# Replacing side chains on a nanobody against an OmpR/PhoB-type domain

The target was an OmpR/PhoB-type domain-containing protein from Chloroflexota: MPEAFQPGTSPAGRLVLDPLSRRVWVAGTEVNPALSVPQFRLLEALYNHRGSVVARQDLVVAVWGDEEATGVSEQALDALVRRLRDRLAGLDRSHDYLLTVRGYGLRLDNPPARS

The starting binder was a 114-residue nanobody: QVQLVESGGGLVQVGGSLRLSCVVSGSISSLGTMGWYRQAPGKRREMVADIFSNGEIEYAGSVKGRFTISRDNAKKTSYLQMNNVKPEDTGVYYCRLGNLRDYWGQGTQVTVSS

The two are predicted to dock like this:
């Protein structure tokens, strides 16, 4: 009999985000310590729009909420993106998962899992 | 306000079929990922199927080949076609919209009788 197939290990890509447990894996390694809440929200917004550019203002809303978004500086989002990029690079130096689309926003570039 | 409403749940015999629908209502600029999750008695909620905004689909291994997820973006609706159902498919089925935030429906009961 083949090994039991676990739903949480069915790879959509090299980066995996579980919205129920809020756990994240990169190239098979779980992100630990866990992402900060803002880092997770940023990643989750991009993950949910796989392959599509998410505008900067939408990312600000996703991370800080509608009511607080108006007070968030451009530098705050940039710093958050840099911190998240650093966390992911620490687990997989071979690939840049966060692509900046100049003038528009960001997108997640999530290649297939390596077998 | 964004709301997700499941329909189509109920009692189905082993080997039978059932189609679940999830309609997204409210003001939303993009749909993102649409999915179905389930929770059996005494177990944790688990992924059944996700359909991503780029059209890619993922299934739980236990349902692959038996269930089909689809979406109609114009109607803001996802569907889960459940074929050849088994007792282990019994549970509460929740639709999920993964957008800038996560949205969940209240769930619809599916019971597979032998």
């Amino acid at each position: 009999m083949p090994e039991a197939f676990q739903p949480g290990t069915s790879p959509a890509g090299r980066l995996v985000l579980d919205p129920l447990s809020r756990r994240v894996w990169v190239a098979g390694t779980e992100v630990n310590p866990a992402l900060s809440v803002p880092q997770f929200r940023l990643l989750e917004a991009l993950y949910n729009h796989r392959g599509s550019v998410v505008a900067r203002q939408d990312l600000v809303v996703a991370v800080w909420g509608d009511e607080e978004a108006t007070g968030v500086s451009e530098q705050a989002l940039d710093a958050l993106v840099r911190r998240l990029r650093d966390r992911l690079a620490g687990l997989d130096r071979s690939h840049d998962y966060l692509l900046t689309v100049r003038g528009y926003g960001l997108r997640l570039d999530n290649p297939p899992a390596r077998s | 306000q964004v709301q997700l409403v499941e329909s189509g749940g109920g009692l189905v015999q082993v080997g039978g079929s059932l189609r679940l629908s999830c309609v997204v209502s409210g003001s939303i600029s993009s749909l993102g990922t649409m999915g179905w999750y389930r929770q059996a008695p005494g177990k944790r909620r688990e992924m059944v199927a996700d359909i991503f905004s780029n059209g890619e689909i993922e299934y739980a291994g236990s349902v692959k080949g038996r269930f089909t997820i689809s979406r109609d973006n114009a109607k803001k609706t996802s569907y889960l076609q459940m074929n050849n159902v088994k007792p282990e498919d019994t549970g509460v089925y929740y639709c999920r919209l993964g957008n800038l935030r996560d949205y969940w429906g209240q769930g619809t009961q599916v019971t597979v009788s032998s």

Residues are numbered sequentially along each chain, without an antibody numbering scheme. The target site combined helical residues (Glu44, Ala45, Tyr47 to His49, Asp58, Ala62) with loops (Gly8 to Ala12, Pro19, Leu20, Arg50 to Ser52, Val54). The nanobody faced it with its binding loops, CDR1 to CDR3, and part of its framework.

All structures were computer models, and their effects on binding were predicted rather than measured. Each variant was built on and compared with the working design, the best so far.

## 1. L31F/G98P/D102Q

Binder Leu31 in CDR1 had no steady contact. In CDR3, Gly98 grazed target Asn48, and Asp102 lay near the like-charged target Glu44. The modelled interaction got much weaker. No reliable pose emerged, and the loss could not be assigned to one replacement.

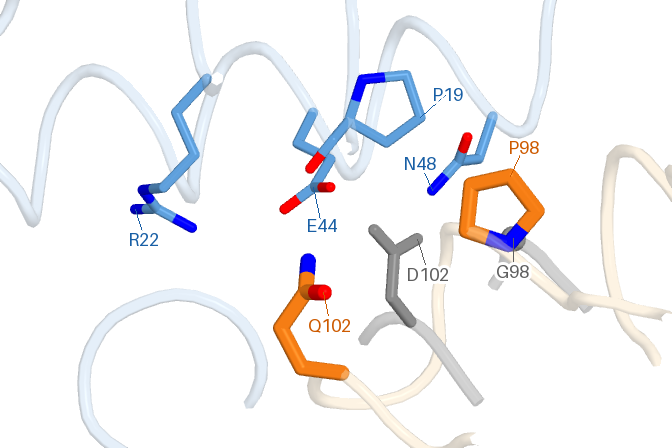
D102Q and G98P overlaid on the earlier pose near target Pro19, Glu44 and Asn48, with old side chains gray, new ones orange and target residues blue. Here and below, any dashes link polar atoms that lie close in one sampled model; the description keeps to bonds found in a majority of the models.

## 2. R96T

Binder Arg96 in CDR3 rested against target Pro19 and hydrogen-bonded to target Asn48. Threonine was predicted to be very harmful, leaving the pose uncertain. Its short side chain probably could not reach those partners.

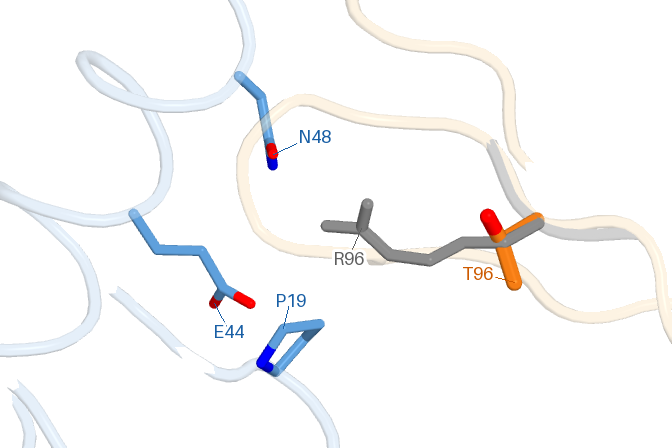
R96T overlaid on the earlier pose near target Pro19, Glu44 and Asn48.

## 3. G98I

Binder Gly98, which only brushed target Asn48, was replaced alone. The predicted effect was strongly negative, with no dependable pose. Glycine needs little room and allows unusual backbone angles, and CDR3 may have depended on either property.

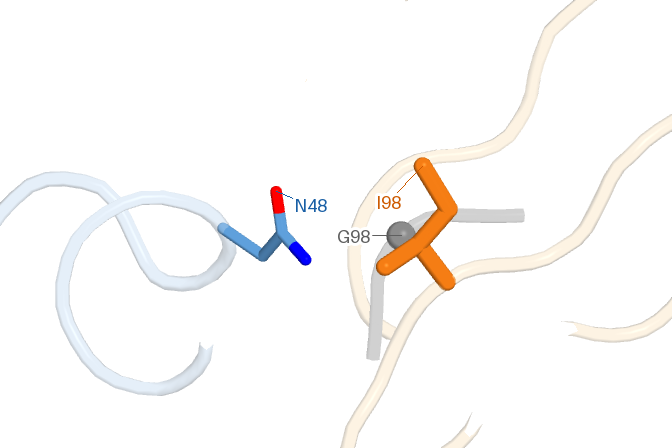
G98I beside target Asn48.

## 4. E56Q

Binder Glu56 in CDR2 formed a salt bridge with target Arg50. Removing its charge was predicted to be harmless but brought no gain, so the starting sequence remained the working design. Gln56 hardly met Arg50, while binder Glu58 gained contact with target Pro11. Glu58 had also paired with Arg50 at the outset, which may have made the bridge from Glu56 dispensable.

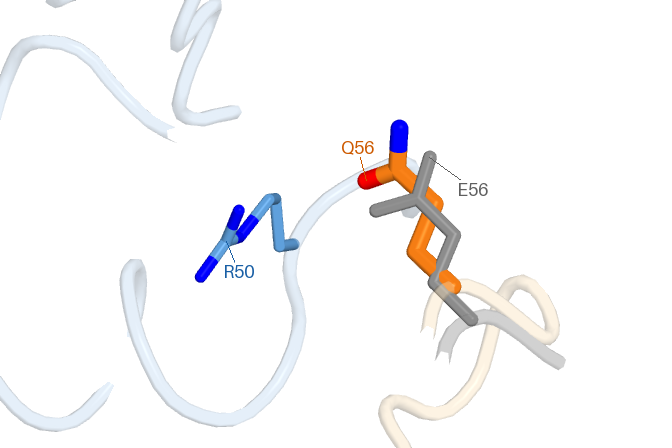
E56Q beside target Arg50.

## 5. T33K/E56N/Y59F

Binder Thr33 in CDR1 hydrogen-bonded to the backbone of target Asn48 through both its own backbone and its side chain. In CDR2, Glu56 paired with target Arg50 and Tyr59 skimmed target Ser10. Together the replacements greatly weakened the modelled interaction, and no convincing pose was found. A long, charged lysine might have fitted poorly against Asn48, but it was not tested alone.

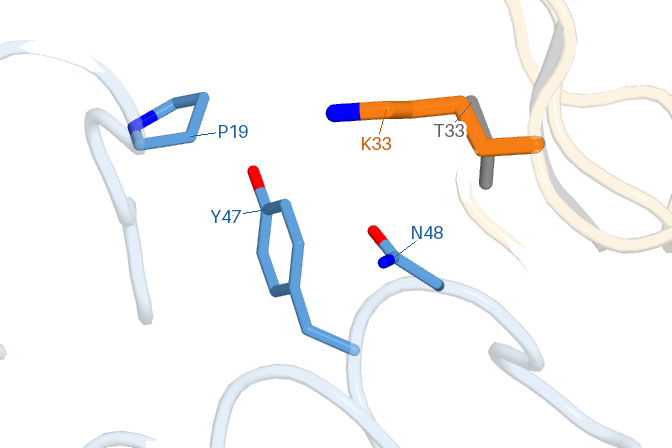
T33K near target Pro19, Tyr47 and Asn48.

## 6. E58V/R96F

Binder Glu58 in CDR2 lay against target Ala12 and formed a salt bridge with target Arg50, while binder Arg96 contacted target Pro19 and Asn48. This pair was predicted to be very harmful, and the binder could not be placed reliably. Losing Arg96 was a plausible cause, given variant 2, although valine may have contributed.

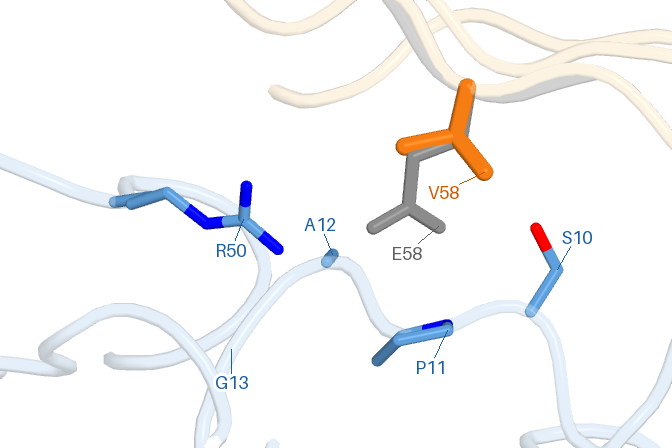
E58V overlaid on the earlier pose near target Ser10 to Gly13 and Arg50.

## 7. F52D

Binder Phe52 in CDR2 leaned on target Arg50. With aspartate, the modelled interaction got far weaker and the pose became uncertain. An acid might seem a natural partner for arginine, but the broad aromatic surface apparently mattered more than another negative charge.

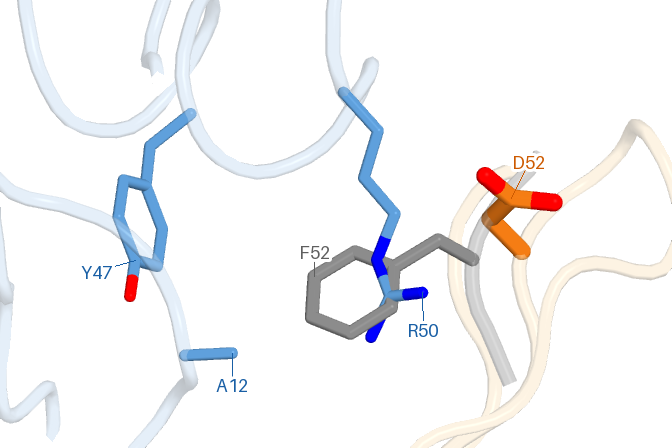
F52D near target Ala12, Tyr47 and Arg50.

## 8. Y59W/L100F

Binder Tyr59 made glancing contact with target Ser10, and binder Leu100 in CDR3 sat against target Asp58 and Ala62. The modelled interaction got much stronger, and this variant became the working design.

Trp59 formed a backbone-to-backbone hydrogen bond with Ser10. Phe100 kept leucine's partners and also reached target Ala45, His49 and Val54, suggesting that the ring filled this partly nonpolar patch better. Binder Glu58 gained a hydrogen bond to target Tyr47, while binder Asn99 lost one to His49. Neither replacement was tested separately, so the credit belonged to the pair.

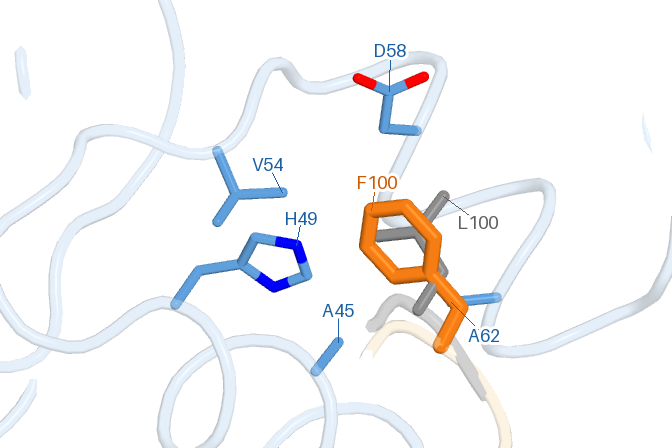
L100F among target Ala45, His49, Val54, Asp58 and Ala62.

## 9. T33V

Binder Thr33, hydrogen-bonded to the backbone of target Asn48, had its hydroxyl exchanged for a methyl group. The predicted effect was positive, and Val33 joined the working design. Valine kept the bond between backbones and nestled against Asn48, which binder Phe52 now also contacted. A close nonpolar fit seemed to be worth more than threonine's side-chain hydrogen bond.

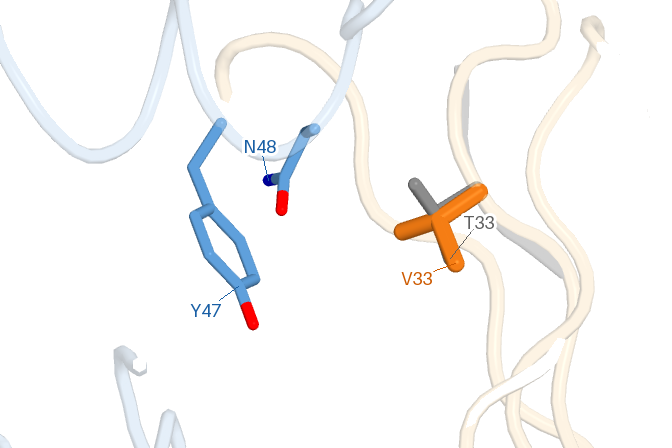
T33V beside target Tyr47 and Asn48.

## 10. V33I/D102S

Binder Val33 packed against and hydrogen-bonded to target Asn48, and binder Asp102 still lay near target Glu44. These replacements were predicted to be very harmful. Ile33 retained valine's contacts and added target Tyr47, while Ser102 only grazed target Pro19 and Glu44. Binder Phe52 lost contact with Asn48, and binder Asn54 with target Arg50 and Gly51. Either replacement might have disturbed how CDR2 sat.

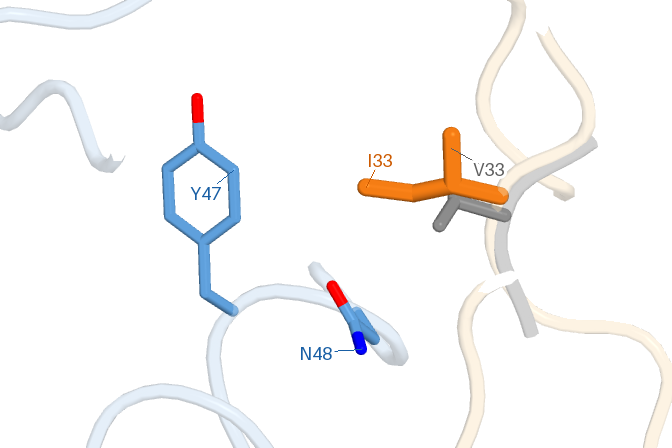
V33I beside target Tyr47 and Asn48.

## 11. S30A/N54A

Binder Ser30 in CDR1 hydrogen-bonded to target His49, and binder Asn54 in CDR2 rested on target Arg50 and Gly51. The modelled interaction got weaker. Ala30 scarcely reached His49, and Ala54 had no steady partner. Trimming both side chains probably removed useful contacts, in unknown proportions.

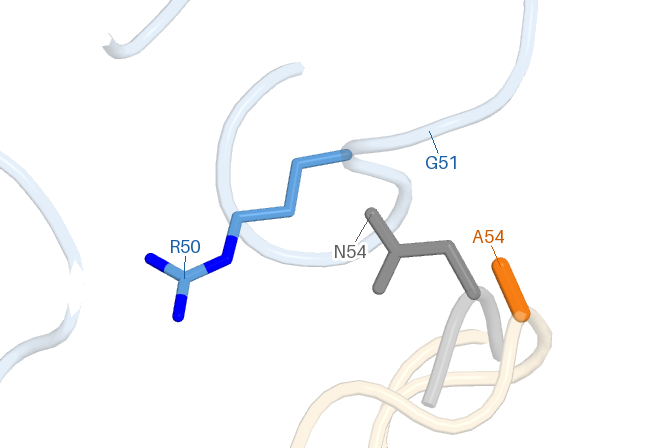
N54A near target Arg50 and Gly51.

## 12. D102G

Binder Asp102, the acid near target Glu44, was now replaced alone. The predicted effect was strongly negative. Gly102 barely met Glu44, and binder Arg101 came close to the like-charged target Arg41. In CDR2, Phe52 and Glu58 lost their contacts with target Tyr47, and Asn54 left target Gly51.

Aspartate may have helped shape CDR3, although the contacts did not establish this. An apparent charge repulsion was not enough to mark a residue as expendable.

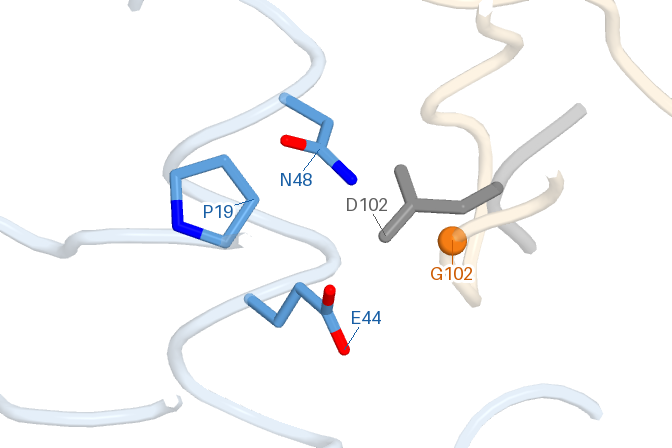
D102G near target Pro19, Glu44 and Asn48.

## 13. S53N/N54Y/E58G

All three replacements lay in CDR2. Binder Ser53 brushed target Arg50 and Ser52, Asn54 rested on target Arg50 and Gly51, and Glu58 bonded to target Tyr47 and Arg50. The combination was predicted to be helpful and became the working design.

Tyr54 lay against Gly51 and hydrogen-bonded to Ser52, while Asn53 and Gly58 made only light contacts. Binder Phe52 gained target Ala12 but lost Asn48, Trp59 settled against target Ser10, and Phe100 lost target Ala62. Tyrosine's reach and the room freed by glycine may have outweighed the lost bonds, but no replacement was isolated.

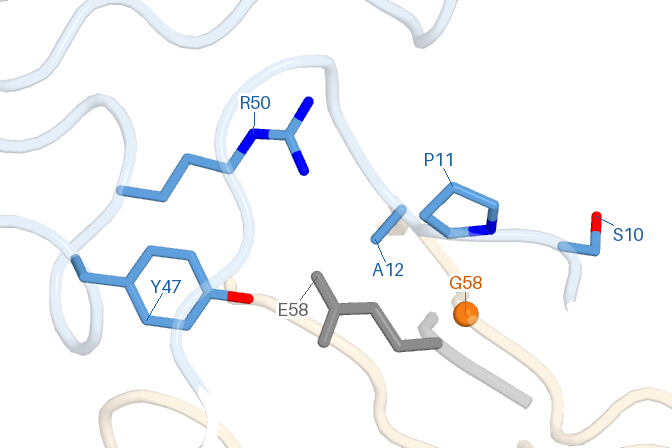
E58G near target Ser10 to Ala12, Tyr47 and Arg50.

## 14. G98D

Binder Gly98 still touched target Asn48 only lightly. Aspartate made the modelled interaction much weaker and left no trustworthy pose. Since nonpolar isoleucine had fared similarly, a need for space or backbone freedom was a likelier explanation than charge alone.

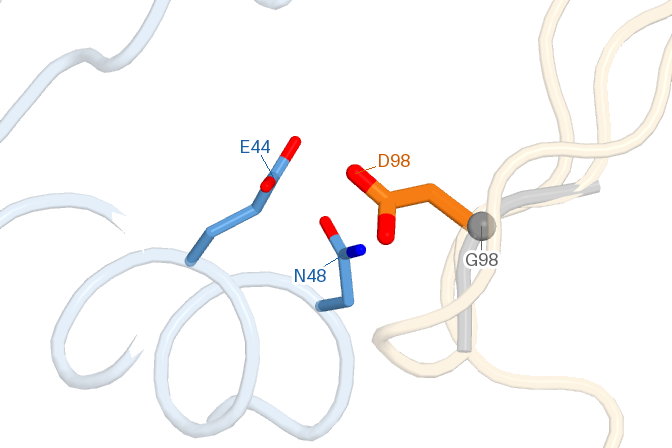
G98D overlaid on the earlier pose near target Glu44 and Asn48.

## 15. I57V

Binder Ile57 in CDR2 skimmed target Ser10, Pro11 and Ala12. The predicted effect was neutral, and the working design kept isoleucine. Valine made the same light contacts, so the extra carbon seemed to contribute little.

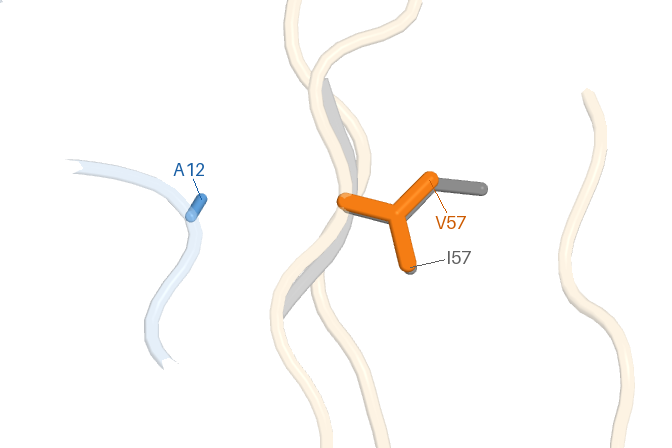
I57V beside target Ala12.

## 16. N99M

Binder Asn99 in CDR3 hydrogen-bonded to target Asn48 through its backbone. The modelled interaction was essentially unchanged, and methionine was not carried forward. Met99 kept the bond, which probably explained the tolerance, since it required no particular side chain. Elsewhere, binder Arg96 regained a hydrogen bond to Asn48 and Phe100 regained target Ala62, while Ser30 lost its bond to target His49.

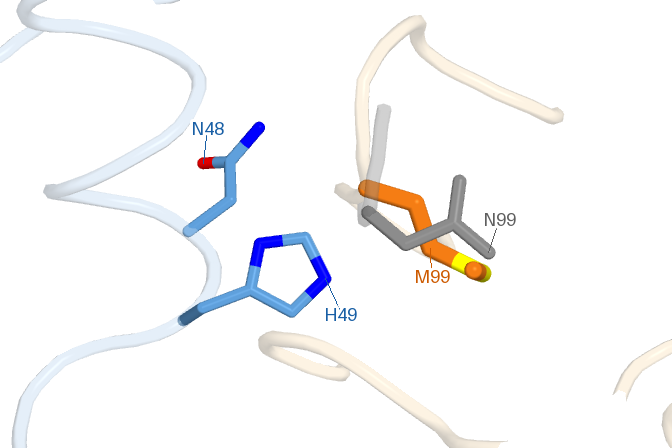
N99M beside target Asn48 and His49.

## 17. Y54W/N99Q/D102K

Binder Tyr54 contacted target Gly51 and Ser52, Asn99 made its backbone bond to target Asn48, and Asp102 lay near target Glu44. The predicted effect was strongly negative, with no reliable pose. Lysine might have been expected to attract Glu44, yet this result echoed every earlier loss of Asp102. Tryptophan, which lacks tyrosine's hydroxyl, or glutamine could also have contributed.

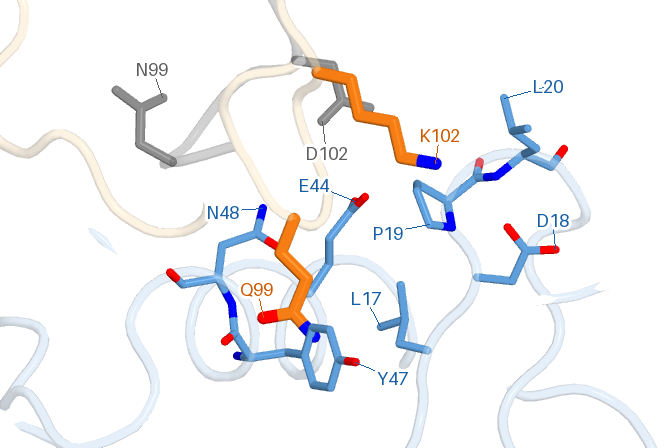
N99Q and D102K overlaid on the earlier pose near target Leu17 to Leu20, Glu44, Tyr47 and Asn48.

## 18. F52P

By now binder Phe52 packed against target Ala12, Tyr47 and Arg50. Proline was predicted to be very harmful. It kept only Arg50, while binder Tyr54 lost its bond to target Ser52 and Glu56 lost its hold on Arg50. Gains elsewhere, including a salt bridge from binder Asp50 to target Arg50, did not compensate. As with aspartate, the missing aromatic ring was a likely cause, and proline may also have distorted CDR2.

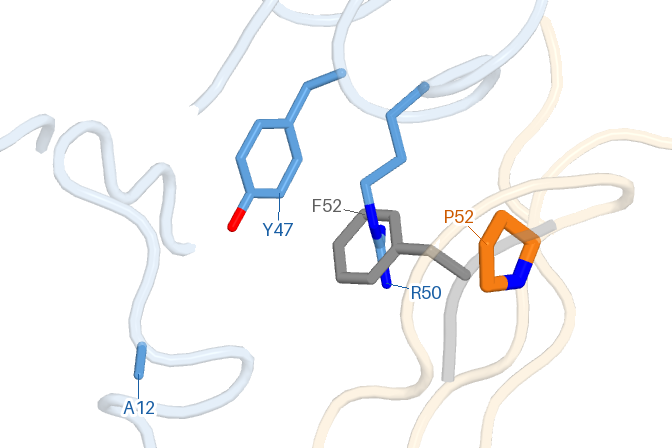
F52P near target Ala12, Tyr47 and Arg50.

## 19. E56Y/G58M

Binder Glu56 lay along target Arg50 and formed a salt bridge with it, while Gly58 grazed target Ser10 to Ala12. The modelled interaction got weaker, and the pose shifted. Tyr56 packed against Ser10 to Ala12 and Arg50, hydrogen-bonding to Arg50 and to the backbone of target Pro11 and Gly13. Met58 only brushed target Val16 and Tyr47.

However, binder Phe52 lost Ala12 and Arg50, and Tyr54 lost its bond to target Ser52. The added bulk may have bought new contacts by displacing more useful ones.

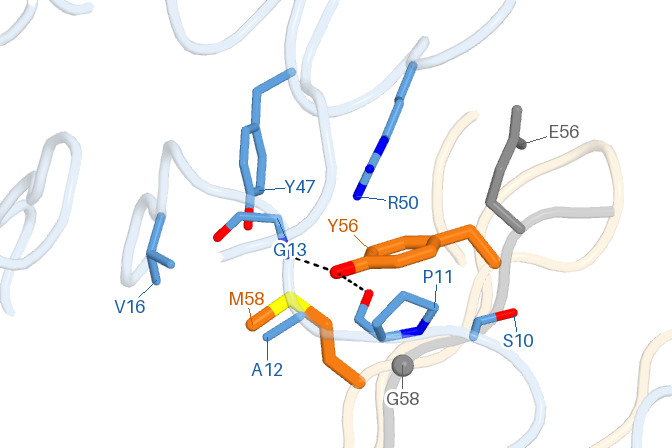
E56Y and G58M near target Ser10 to Gly13, Val16, Tyr47 and Arg50.

## The resulting design

The overall best was variant 13, carrying T33V/S53N/N54Y/E58G/Y59W/L100F: QVQLVESGGGLVQVGGSLRLSCVVSGSISSLGVMGWYRQAPGKRREMVADIFNYGEIGWAGSVKGRFTISRDNAKKTSYLQMNNVKPEDTGVYYCRLGNFRDYWGQGTQVTVSS

Its modelled interaction was much stronger than that of the starting design, and its interface was predicted with confidence.

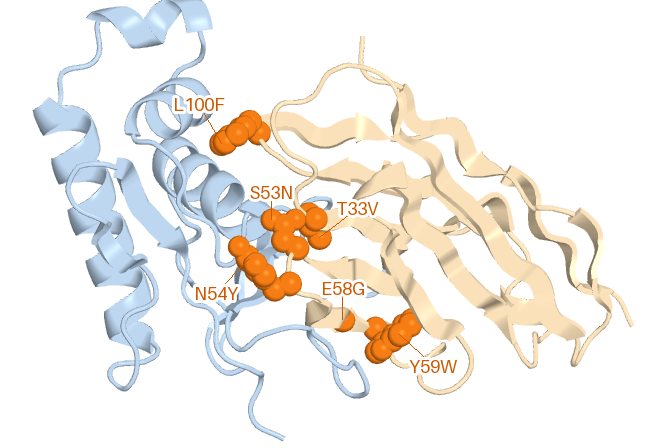
The final complex, with the target pale blue, the binder pale orange and side chains that differ from the start as orange spheres.

## What the predictions favored for this target

The predictions favored a binder that gripped the target stretch from Tyr47 to Ser52. Binder positions 33 and 99 hydrogen-bonded to target Asn48 through their backbones, with compact, nonpolar valine preferred at 33 and methionine tolerated at 99. Binder Ser30 bonded to target His49, and Phe52 supplied an aromatic surface against target Ala12, Tyr47 and Arg50.

Further aromatic residues were favored within combinations: binder Tyr54 at target Gly51 and Ser52, Trp59 at target Ser10, and Phe100 against target Ala45, His49, Val54 and Asp58. Binder Gly58 arrived with Tyr54 and Asn53, so its own value remained unknown. Framework Tyr37, Arg45 and Trp104 covered target Leu20 but were never varied.

The predictions argued against replacing binder Phe52, shortening Arg96 beside target Pro19, adding a side chain at Gly98, or removing Asp102, despite its like-charged neighbor. They also disfavored trimming binder Ser30 and Asn54 together, or enlarging positions 56 and 58 together. Charge pairing alone was a poor guide to predicted binding, which seemed to depend more on close packing and preserved loop shape.